# Minibinder design review: monooxygenase

Target monooxygenase sequence: MSAKILQINYKLNGPRAEYERENLPYAQPIADIPGLRWKVWIINEAQSEAGGVYLFDDDAAVKAFLDGPIIAEMKGDPTLSIKAFDVIAELTTITRGPVK

Starting minibinder sequence: MLKYKKKEIGEFTFMLIIKLKGKDKYLIGFWVKKGNKSVQANVPKEASEEELRKILEEFKKEVKKEFGKEGEEVAEELIKEAEEFIKEFNQ

In silico complex, binder last:
């Protein structure tokens, strides 16, 4: 099974502290999603952008997450960017990417 | 509004997420896991309460197929918790 990266980005509409507070209740539910190995929450306040990088076990896990209730809340957001990628395993291993 | 529950029962774990989207419209995801095996389902679009109950009953059948009667009992507990969340949304 090839691991998959899911990258989700969107516009940050307020202070970082409010973003973190509003998203804290979602952190544990996201951590418990079947097939998710990890998520790194990302933010660029200077560019008013936030999001996450997710490592999933396979395409099925990515699809299940995208079809699930968490991401559905965001689907009305015109700034939403969703991209899925294969992990290039050999290159990633050489550079010690956290693919486990 | 999002409601979430994760519960361990013996060697099984279940997880349930329900989000209310509008009047009697729900988005839901759920799974039952034992060891490295899981059965899961997500509702890819909004479902009414009646549609949700049908999906939960079908999910119970899938869990029973994978994990037998013991798994079916865990799925029944998941369904009970989902019904409690629905009641809370209606209060």
């Amino acid at each position: 099974m090839s691991a998959k990266i899911l990258q989700i980005n969107y516009k940050l509409n307020g202070p970082r502290a409010e973003y973190e507070r509003e998203n804290l209740p979602y952190a544990q539910p996201i951590a418990d999603i079947p097939g998710l190995r990890w998520k790194v929450w990302i933010i660029n306040e200077a560019q008013s952008e936030a999001g996450g990088v997710y490592l999933f076990d396979d395409d099925a896990a990515v699809k299940a997450f995208l079809d699930g209730p968490i991401i559905a809340e965001m689907k009305g957001d015109p700034t939403l960017s969703i991209k899925a990628f294969d992990v290039i395993a050999e290159l990633t291993t050489i550079t010690r990417g956290p693919v486990k | 509004m999002l409601k979430y529950k994760k519960k361990e029962i013996g060697e099984f774990t279940f997880m349930l997420i329900i989000k209310l989207k509008g009047k009697d419209k729900y988005l839901i995801g759920f799974w039952v896991k034992k060891g490295n095996k899981s059965v899961q389902a997500n509702v890819p679009k909004e479902a009414s309460e009646e549609e949700l109950r049908k999906i939960l009953e079908e999910f119970k059948k899938e869990v029973k197929k994978e994990f037998g009667k013991e798994g079916e009992e865990v799925a029944e507990e998941l369904i009970k918790e989902a019904e409690e969340f629905i009641k809370e949304f209606n209060q």

All structures and outcomes here are computed predictions, and none comes from a laboratory measurement.

## 1. Ile28Ala

The starting design is the first baseline. This mutation shortens Ile28, a residue on the binder's third strand that only grazes target Pro69. Predicted binding is weaker, and the baseline stays. The variant cannot be placed reliably on the target, so no contacts are available to explain the loss.

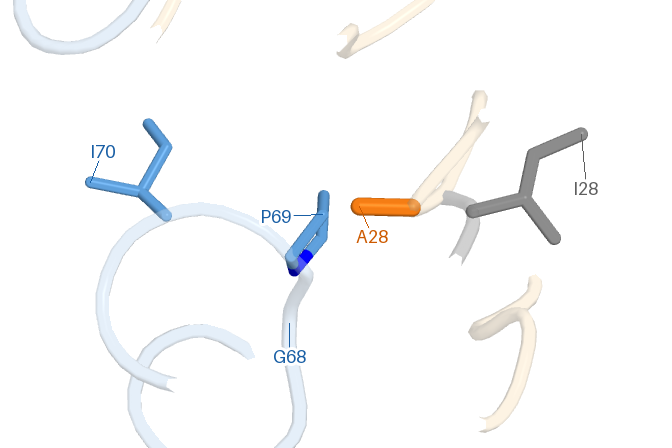
Ile28Ala, laid onto the baseline's pose, with the old side chain in gray, the new one in orange and target Gly68, Pro69 and Ile70 in blue. In every panel, a dashed line is a polar contact in that particular model; the description keeps to bonds found in a majority of the models.

## 2. Gly29Glu

Glutamate replaces Gly29, the next residue on the binder's third strand, which also lightly touches target Pro69. The mutation is predicted to destabilize the complex and is dropped. No dependable binding arrangement emerges. One possibility is that glycine leaves room for the target that a long, charged side chain takes away.

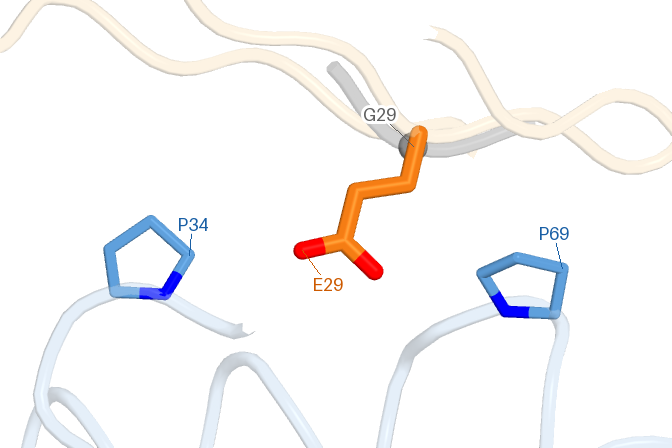
Gly29Glu, shown with target Pro34 and Pro69.

## 3. Pro44Thr

Pro44 sits in a binder loop, just within reach of target Asp67, and becomes threonine. Predicted binding is essentially unchanged, so the baseline keeps proline. Thr44 rests more fully against Asp67, but the closer contact appears to add little.

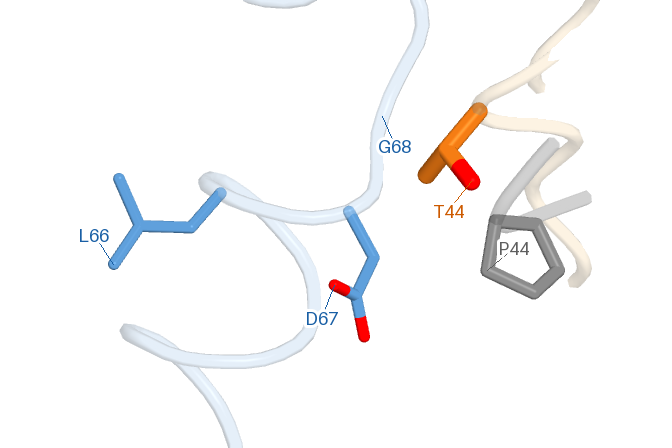
Pro44Thr beside target Leu66, Asp67 and Gly68.

## 4. Lys19Ile

On the binder's second strand, Lys19 lies against target Glu73 and forms a salt bridge with it. Isoleucine substitutes a branched, uncharged side chain. Predicted binding is much stronger, and this design becomes the baseline.

Ile19 still contacts Glu73 and also meets target Pro69, while binder Lys21 gains a hydrogen bond to the Glu73 backbone. Covering the nonpolar proline ring is probably worth more than the salt bridge, whose charged partners can also be satisfied by water.

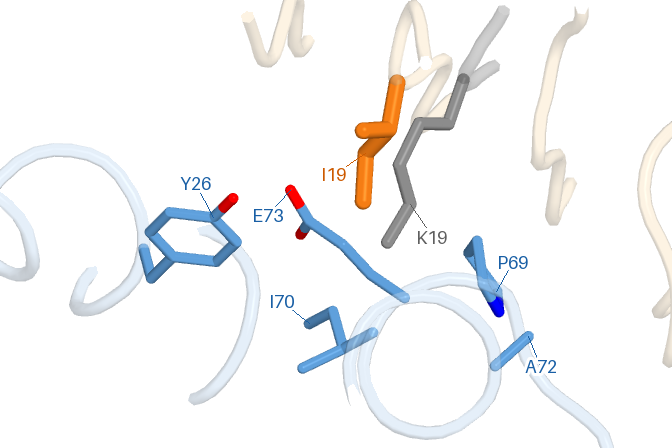
Lys19Ile with target Tyr26, Pro69, Ile70, Ala72 and Glu73.

## 5. Ile28Ala

Binder Ile28, still in marginal contact with target Pro69, is shortened to alanine with Ile19 now present. The mutation is predicted to stabilize the complex, and it joins the baseline.

Ala28 also only grazes Pro69. Elsewhere, binder Met15 gains contact with target Ile33, and binder Lys21 loses its hydrogen bond to the target Glu73 backbone. The benefit may come from a small change in how the sheet sits. The contacts do not explain the reversal from design 1, but the effect evidently depends on the residue at binder position 19.

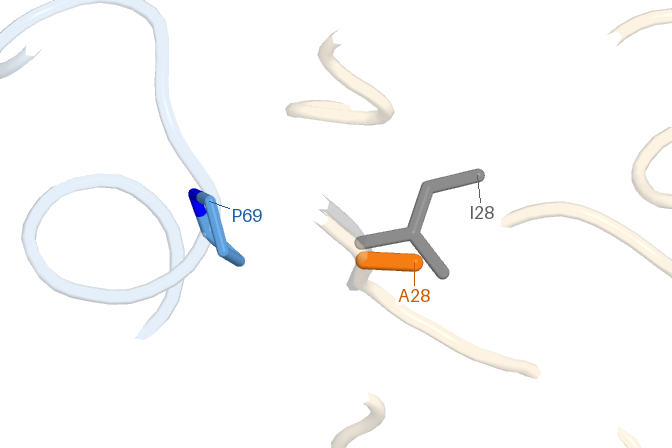
Ile28Ala next to target Pro69.

## 6. Pro44Thr

Threonine again replaces binder Pro44, which now skims target Asp67, Gly68 and Ala72. The predicted stability of the complex is about the same, and the mutation is not kept.

Thr44 settles against Gly68 and Ala72. Binder Asn42 moves its hydrogen bond from the backbone of target Ala64 to that of Asp67, while losing its packing against Asp67, and binder Leu27 loses target Pro69. These gains and losses may cancel.

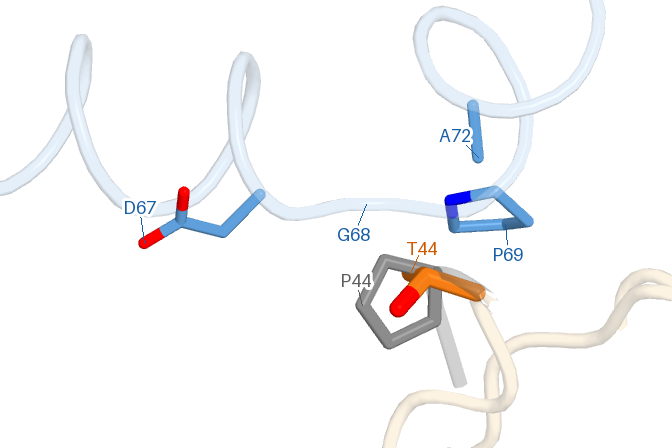
Pro44Thr with target Asp67, Gly68, Pro69 and Ala72.

## 7. Gln40His

Gln40, on the binder's fourth strand, makes only glancing contact with target Ala64 and is changed to histidine. Predicted binding is much weaker, so glutamine stays.

His40 presses against Ala64, and binder Ser38 gains contact with target Pro34. These added contacts do not account for the loss, although a rigid ring may fit here less easily than a flexible amide side chain.

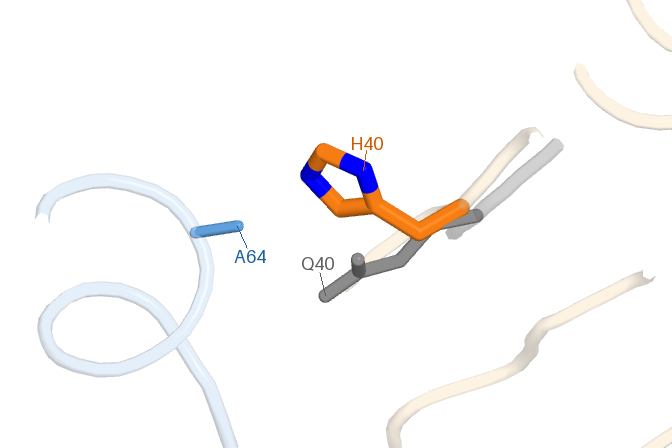
Gln40His beside target Ala64.

## 8. Trp31Val

Valine replaces Trp31, which extends from the binder's third strand onto Ile33 and Pro34 in a target loop. This is predicted to destabilize the complex severely, and tryptophan is retained. The variant has no trustworthy modelled position on the target. Valine is hydrophobic and suits a strand, so the likely problem is the loss of the indole ring's reach and broad surface.

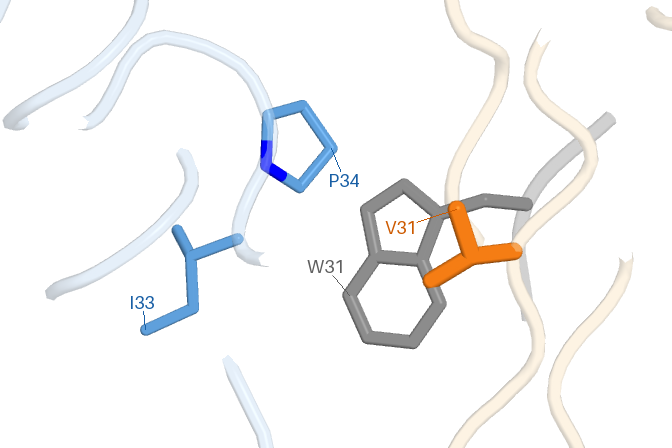
Trp31Val with target Ile33 and Pro34.

## 9. Leu27Tyr

Leu27, on the binder's third strand, sits against Pro69, Ala72 and Glu73 of a target helix. With tyrosine in its place, predicted binding is weaker, and the baseline is unchanged. Tyr27 touches the same residues, so the difference may lie in shape: a long, flat phenol could fit the helix surface less closely than leucine does.

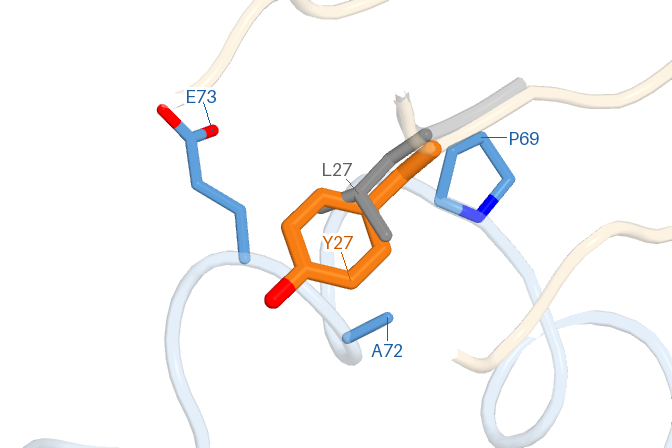
Leu27Tyr against target Pro69, Ala72 and Glu73.

## 10. Ser38Leu

Ser38, on the binder's fourth strand, has no consistent contact with the target and is mutated to leucine. The design has stronger predicted binding and becomes the baseline. Leu38 reaches target Pro34, which binder Trp31 also touches. The longer, nonpolar side chain probably extends the hydrophobic cover over this proline.

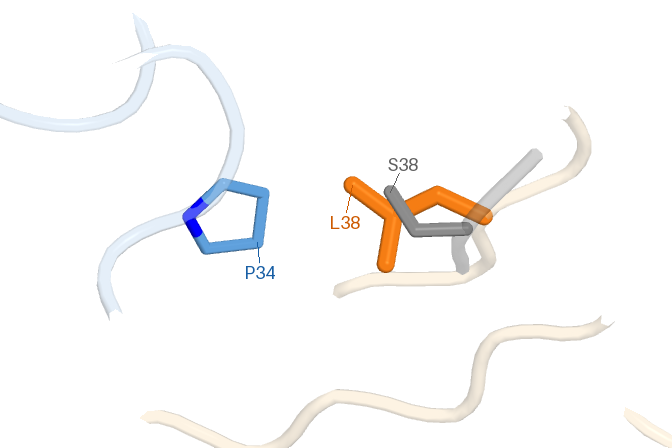
Ser38Leu near target Pro34.

## 11. Lys6Asn

Asparagine replaces Lys6, a residue on the binder's first strand that lies against target Asp32 and makes a salt bridge to it. The change is predicted to destabilize the complex, so lysine remains.

Asn6 forms a hydrogen bond to Asp32. Binder Lys21 gains contact with target Glu73, while binder Met15 loses target Ile33. A short, neutral amide seems an incomplete substitute for lysine's charge and length.

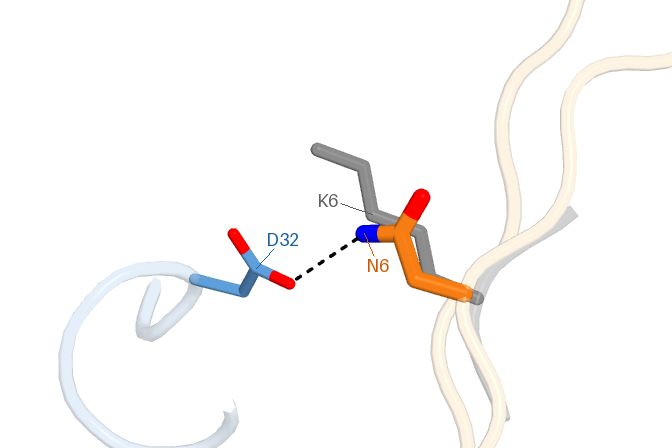
Lys6Asn with target Asp32.

## 12. Leu38Lys

Binder Leu38, resting on target Pro34, is exchanged for lysine. Predicted binding becomes far weaker, and leucine stays. No reliable arrangement of the complex is obtained. Taken with the serine comparison, this suggests that length alone is insufficient at this position, and that a charge is poorly tolerated beside the proline ring.

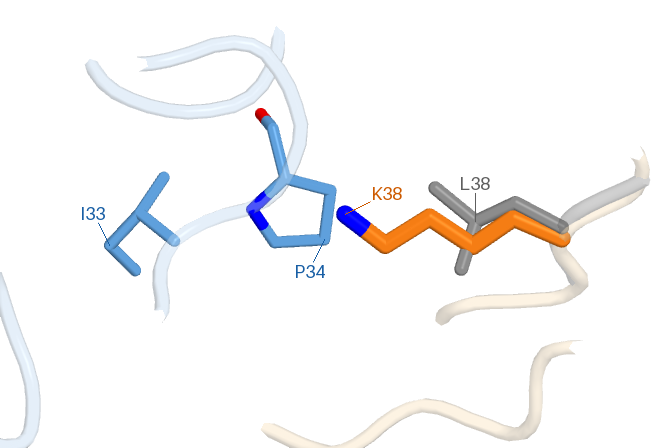
Leu38Lys, laid onto the baseline's pose, with target Ile33 and Pro34.

## 13. Ile17Val

Ile17, on the binder's second strand, spans target Pro29 and Pro69, and valine shortens it by one carbon. The result is weaker predicted binding, so the baseline keeps isoleucine.

Val17 only brushes the two prolines. Binder Met15 loses target Asp32 and Ile33, and binder Trp31 loses Ile33 while gaining a hydrogen bond to the Asp32 backbone. Isoleucine's extra carbon probably helps fill the space between the two target helices.

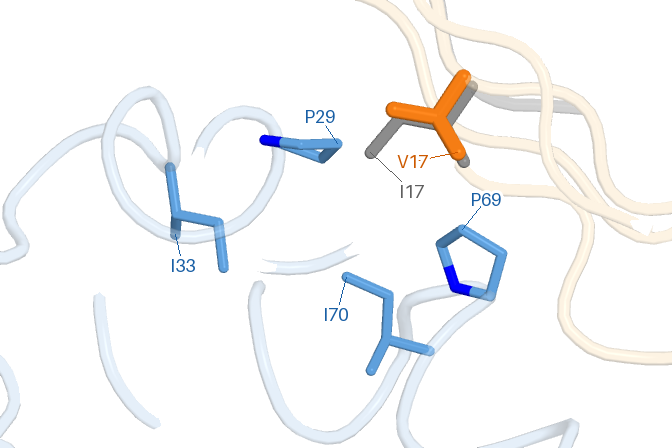
Ile17Val among target Pro29, Ile33, Pro69 and Ile70.

## 14. Ile19Phe

Phenylalanine puts an aromatic ring in place of binder Ile19, which contacts target Pro69 and Glu73. The mutation is predicted to destabilize the complex and is not carried forward.

Phe19 keeps both partners and adds target Tyr26 and Ile70. Binder Leu2, Ile17 and Lys21 gain target Pro25, Ile70 and Glu73, respectively. However, Ile17 loses Pro69, and binder Met15 and Trp31 both lose target Ile33. The bulky ring may make its own contacts at the expense of better packing nearby.

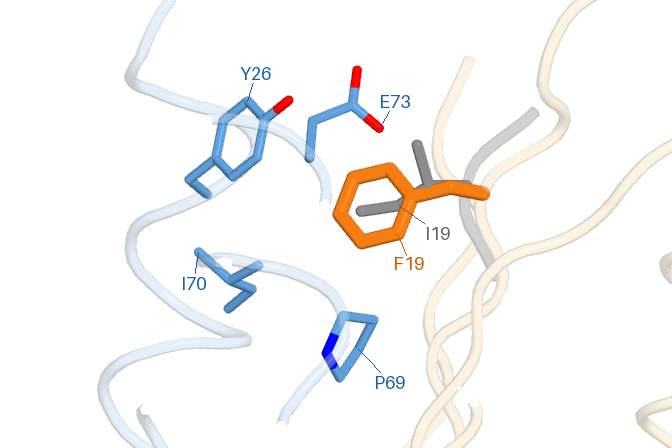
Ile19Phe with target Tyr26, Pro69, Ile70 and Glu73.

## 15. Leu27Ala

Binder Leu27, which covers target Pro69, Ala72 and Glu73, is cut back to alanine. Predicted binding is much weaker, and the baseline stands.

Ala27 reaches only Pro69. Binder Trp31 loses target Ile33, while binder Pro44 makes fuller contact with target Asp67. A methyl group is probably too small to cover this stretch of helix. Together with the tyrosine result, this points to a preference for a medium-sized aliphatic side chain.

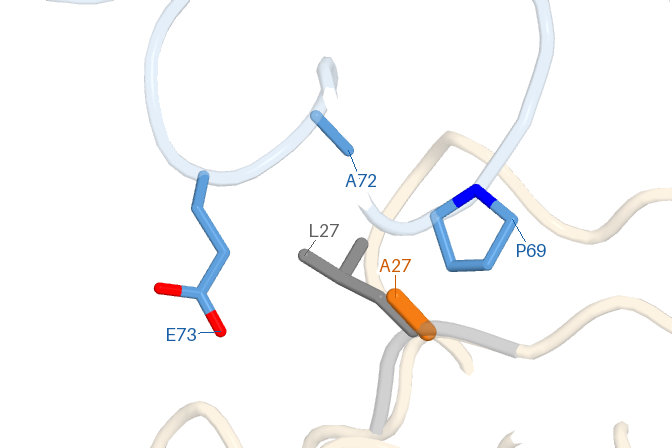
Leu27Ala beside target Pro69, Ala72 and Glu73.

## 16. Asn42Val

Asn42, on the binder's fourth strand, forms hydrogen bonds to the backbone of target Ala64 and Asp67 and lies against Asp67 and Gly68. Replacing it with valine weakens predicted binding, so asparagine is kept. Val42 preserves the packing, but its side chain cannot form hydrogen bonds. Their loss is the likely cost.

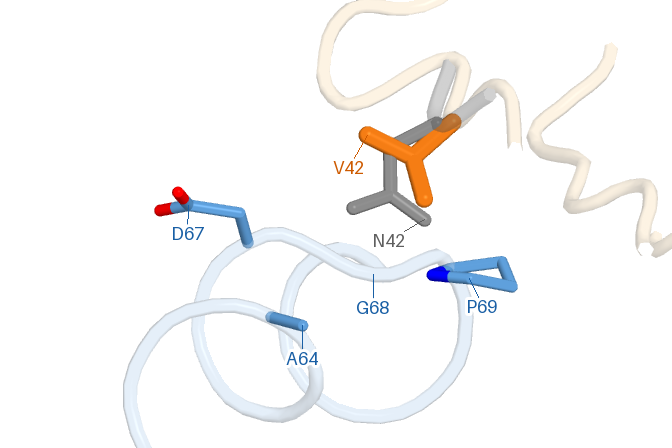
Asn42Val with target Ala64, Asp67, Gly68 and Pro69.

## 17. Pro44Leu

Leucine replaces the binder's loop residue Pro44, which lightly touches target Asp67 and Ala72 in this baseline. The complex is predicted to be greatly destabilized, and proline stays.

Leu44 has no persistent target contact. Binder Asn42 loses its hydrogen bond to target Ala64 and its packing against Asp67, and binder Met15 loses target Ile33. Binder Ile19 and Trp31 gain target Ile70 and Pro69, respectively, and binder Lys33 forms a hydrogen bond to the target Asp32 backbone. Since threonine is tolerated in earlier baselines, leucine's bulk is a likelier cause than the loss of proline itself.

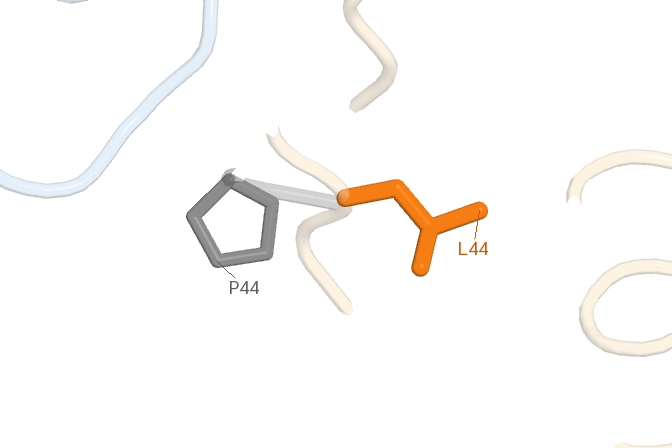
Pro44Leu, with the baseline binder laid onto the new pose and no target residue near enough to draw.

## 18. Leu27Tyr

Tyrosine again replaces binder Leu27 against target Pro69, Ala72 and Glu73, this time with binder Leu38 present. Predicted binding is far weaker, and the mutation is dropped.

Tyr27 keeps the same partners, while binder Trp31 trades its contact with target Ile33 for a hydrogen bond to the target Asp32 backbone. The ring may fit poorly and disturb the sheet's seating, though the contacts do not clearly explain why the penalty exceeds that in design 9.

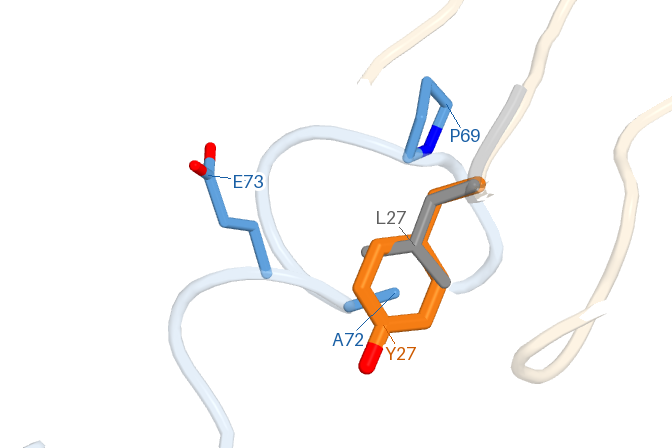
Leu27Tyr with target Pro69, Ala72 and Glu73.

## 19. Pro44Arg

Binder Pro44, in faint contact with target Asp67 and Ala72, becomes a long, positively charged arginine. The mutation is predicted to destabilize the complex strongly, leaving the baseline as it is.

The binder shifts on the target, and Arg44 finds no lasting partner, not even the acidic Asp67. Binder Leu27 loses target Pro69, binder Asn42 loses its hydrogen bond to target Ala64, and binder Met15 exchanges target Ile33 for Pro34. Binder Trp31 gains target Pro69, and binder Lys33 bonds to the target Asp32 backbone. As with leucine, a larger residue in this loop appears to unsettle the wider interface.

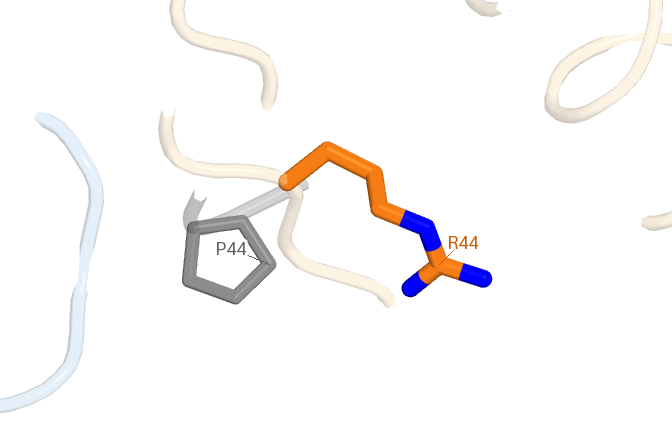
Pro44Arg, with the baseline binder laid onto the new pose and no target residue close enough to show.

## The best design and what the target wants

The best design is design 10, which combines Lys19Ile, Ile28Ala and Ser38Leu. Its predicted binding is much stronger than that of the starting design, and its interface is modelled with confidence.

Final sequence: MLKYKKKEIGEFTFMLIIILKGKDKYLAGFWVKKGNKLVQANVPKEASEEELRKILEEFKKEVKKEFGKEGEEVAEELIKEAEEFIKEFNQ

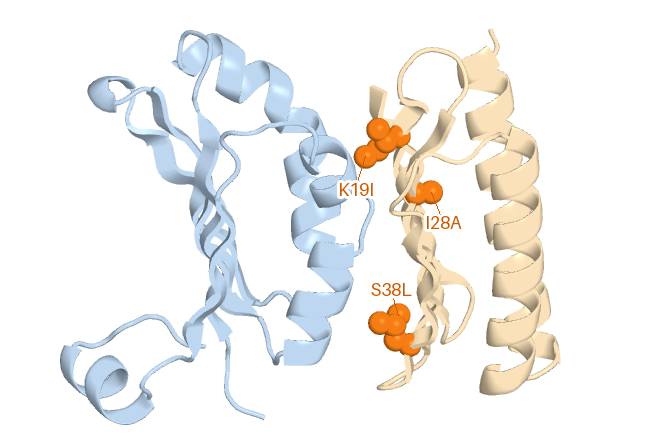
The whole final complex, with the target in pale blue, the binder in pale orange and the side chains from Lys19Ile, Ile28Ala and Ser38Leu as orange spheres.

The predictions favor a binder sheet that lays well-fitted nonpolar side chains over target Pro29, Pro34 and Pro69. Binder Ile17 spans Pro29 and Pro69, while binder Ile19 and Leu27 cover the target helix at Pro69 and Glu73. Medium-sized, branched side chains do best at these positions. At the target's Ile33 and Pro34 loop, the preference is for a broad aromatic at binder position 31 and a nonpolar residue such as leucine at 38.

The favored polar contacts are the salt bridge from binder Lys6 to target Asp32 and the hydrogen bonds from binder Asn42 to the backbone of target Ala64 and Asp67. Binder Leu2, Tyr4 and Met15 also contact the target, but no mutation tests their preferences. Alanine at binder position 28 is favored with Ile19 and disfavored with Lys19.

On the binder, the predictions argue against shrinking residues 17, 27 or 31, and against phenylalanine at 19, tyrosine at 27 or histidine at 40. They also disfavor glutamate at 29, lysine at 38 and large residues at 44, where compact proline or threonine is tolerated. Added contacts do not reliably strengthen predicted binding, so each mutation is best judged by how the whole interface fits afterward.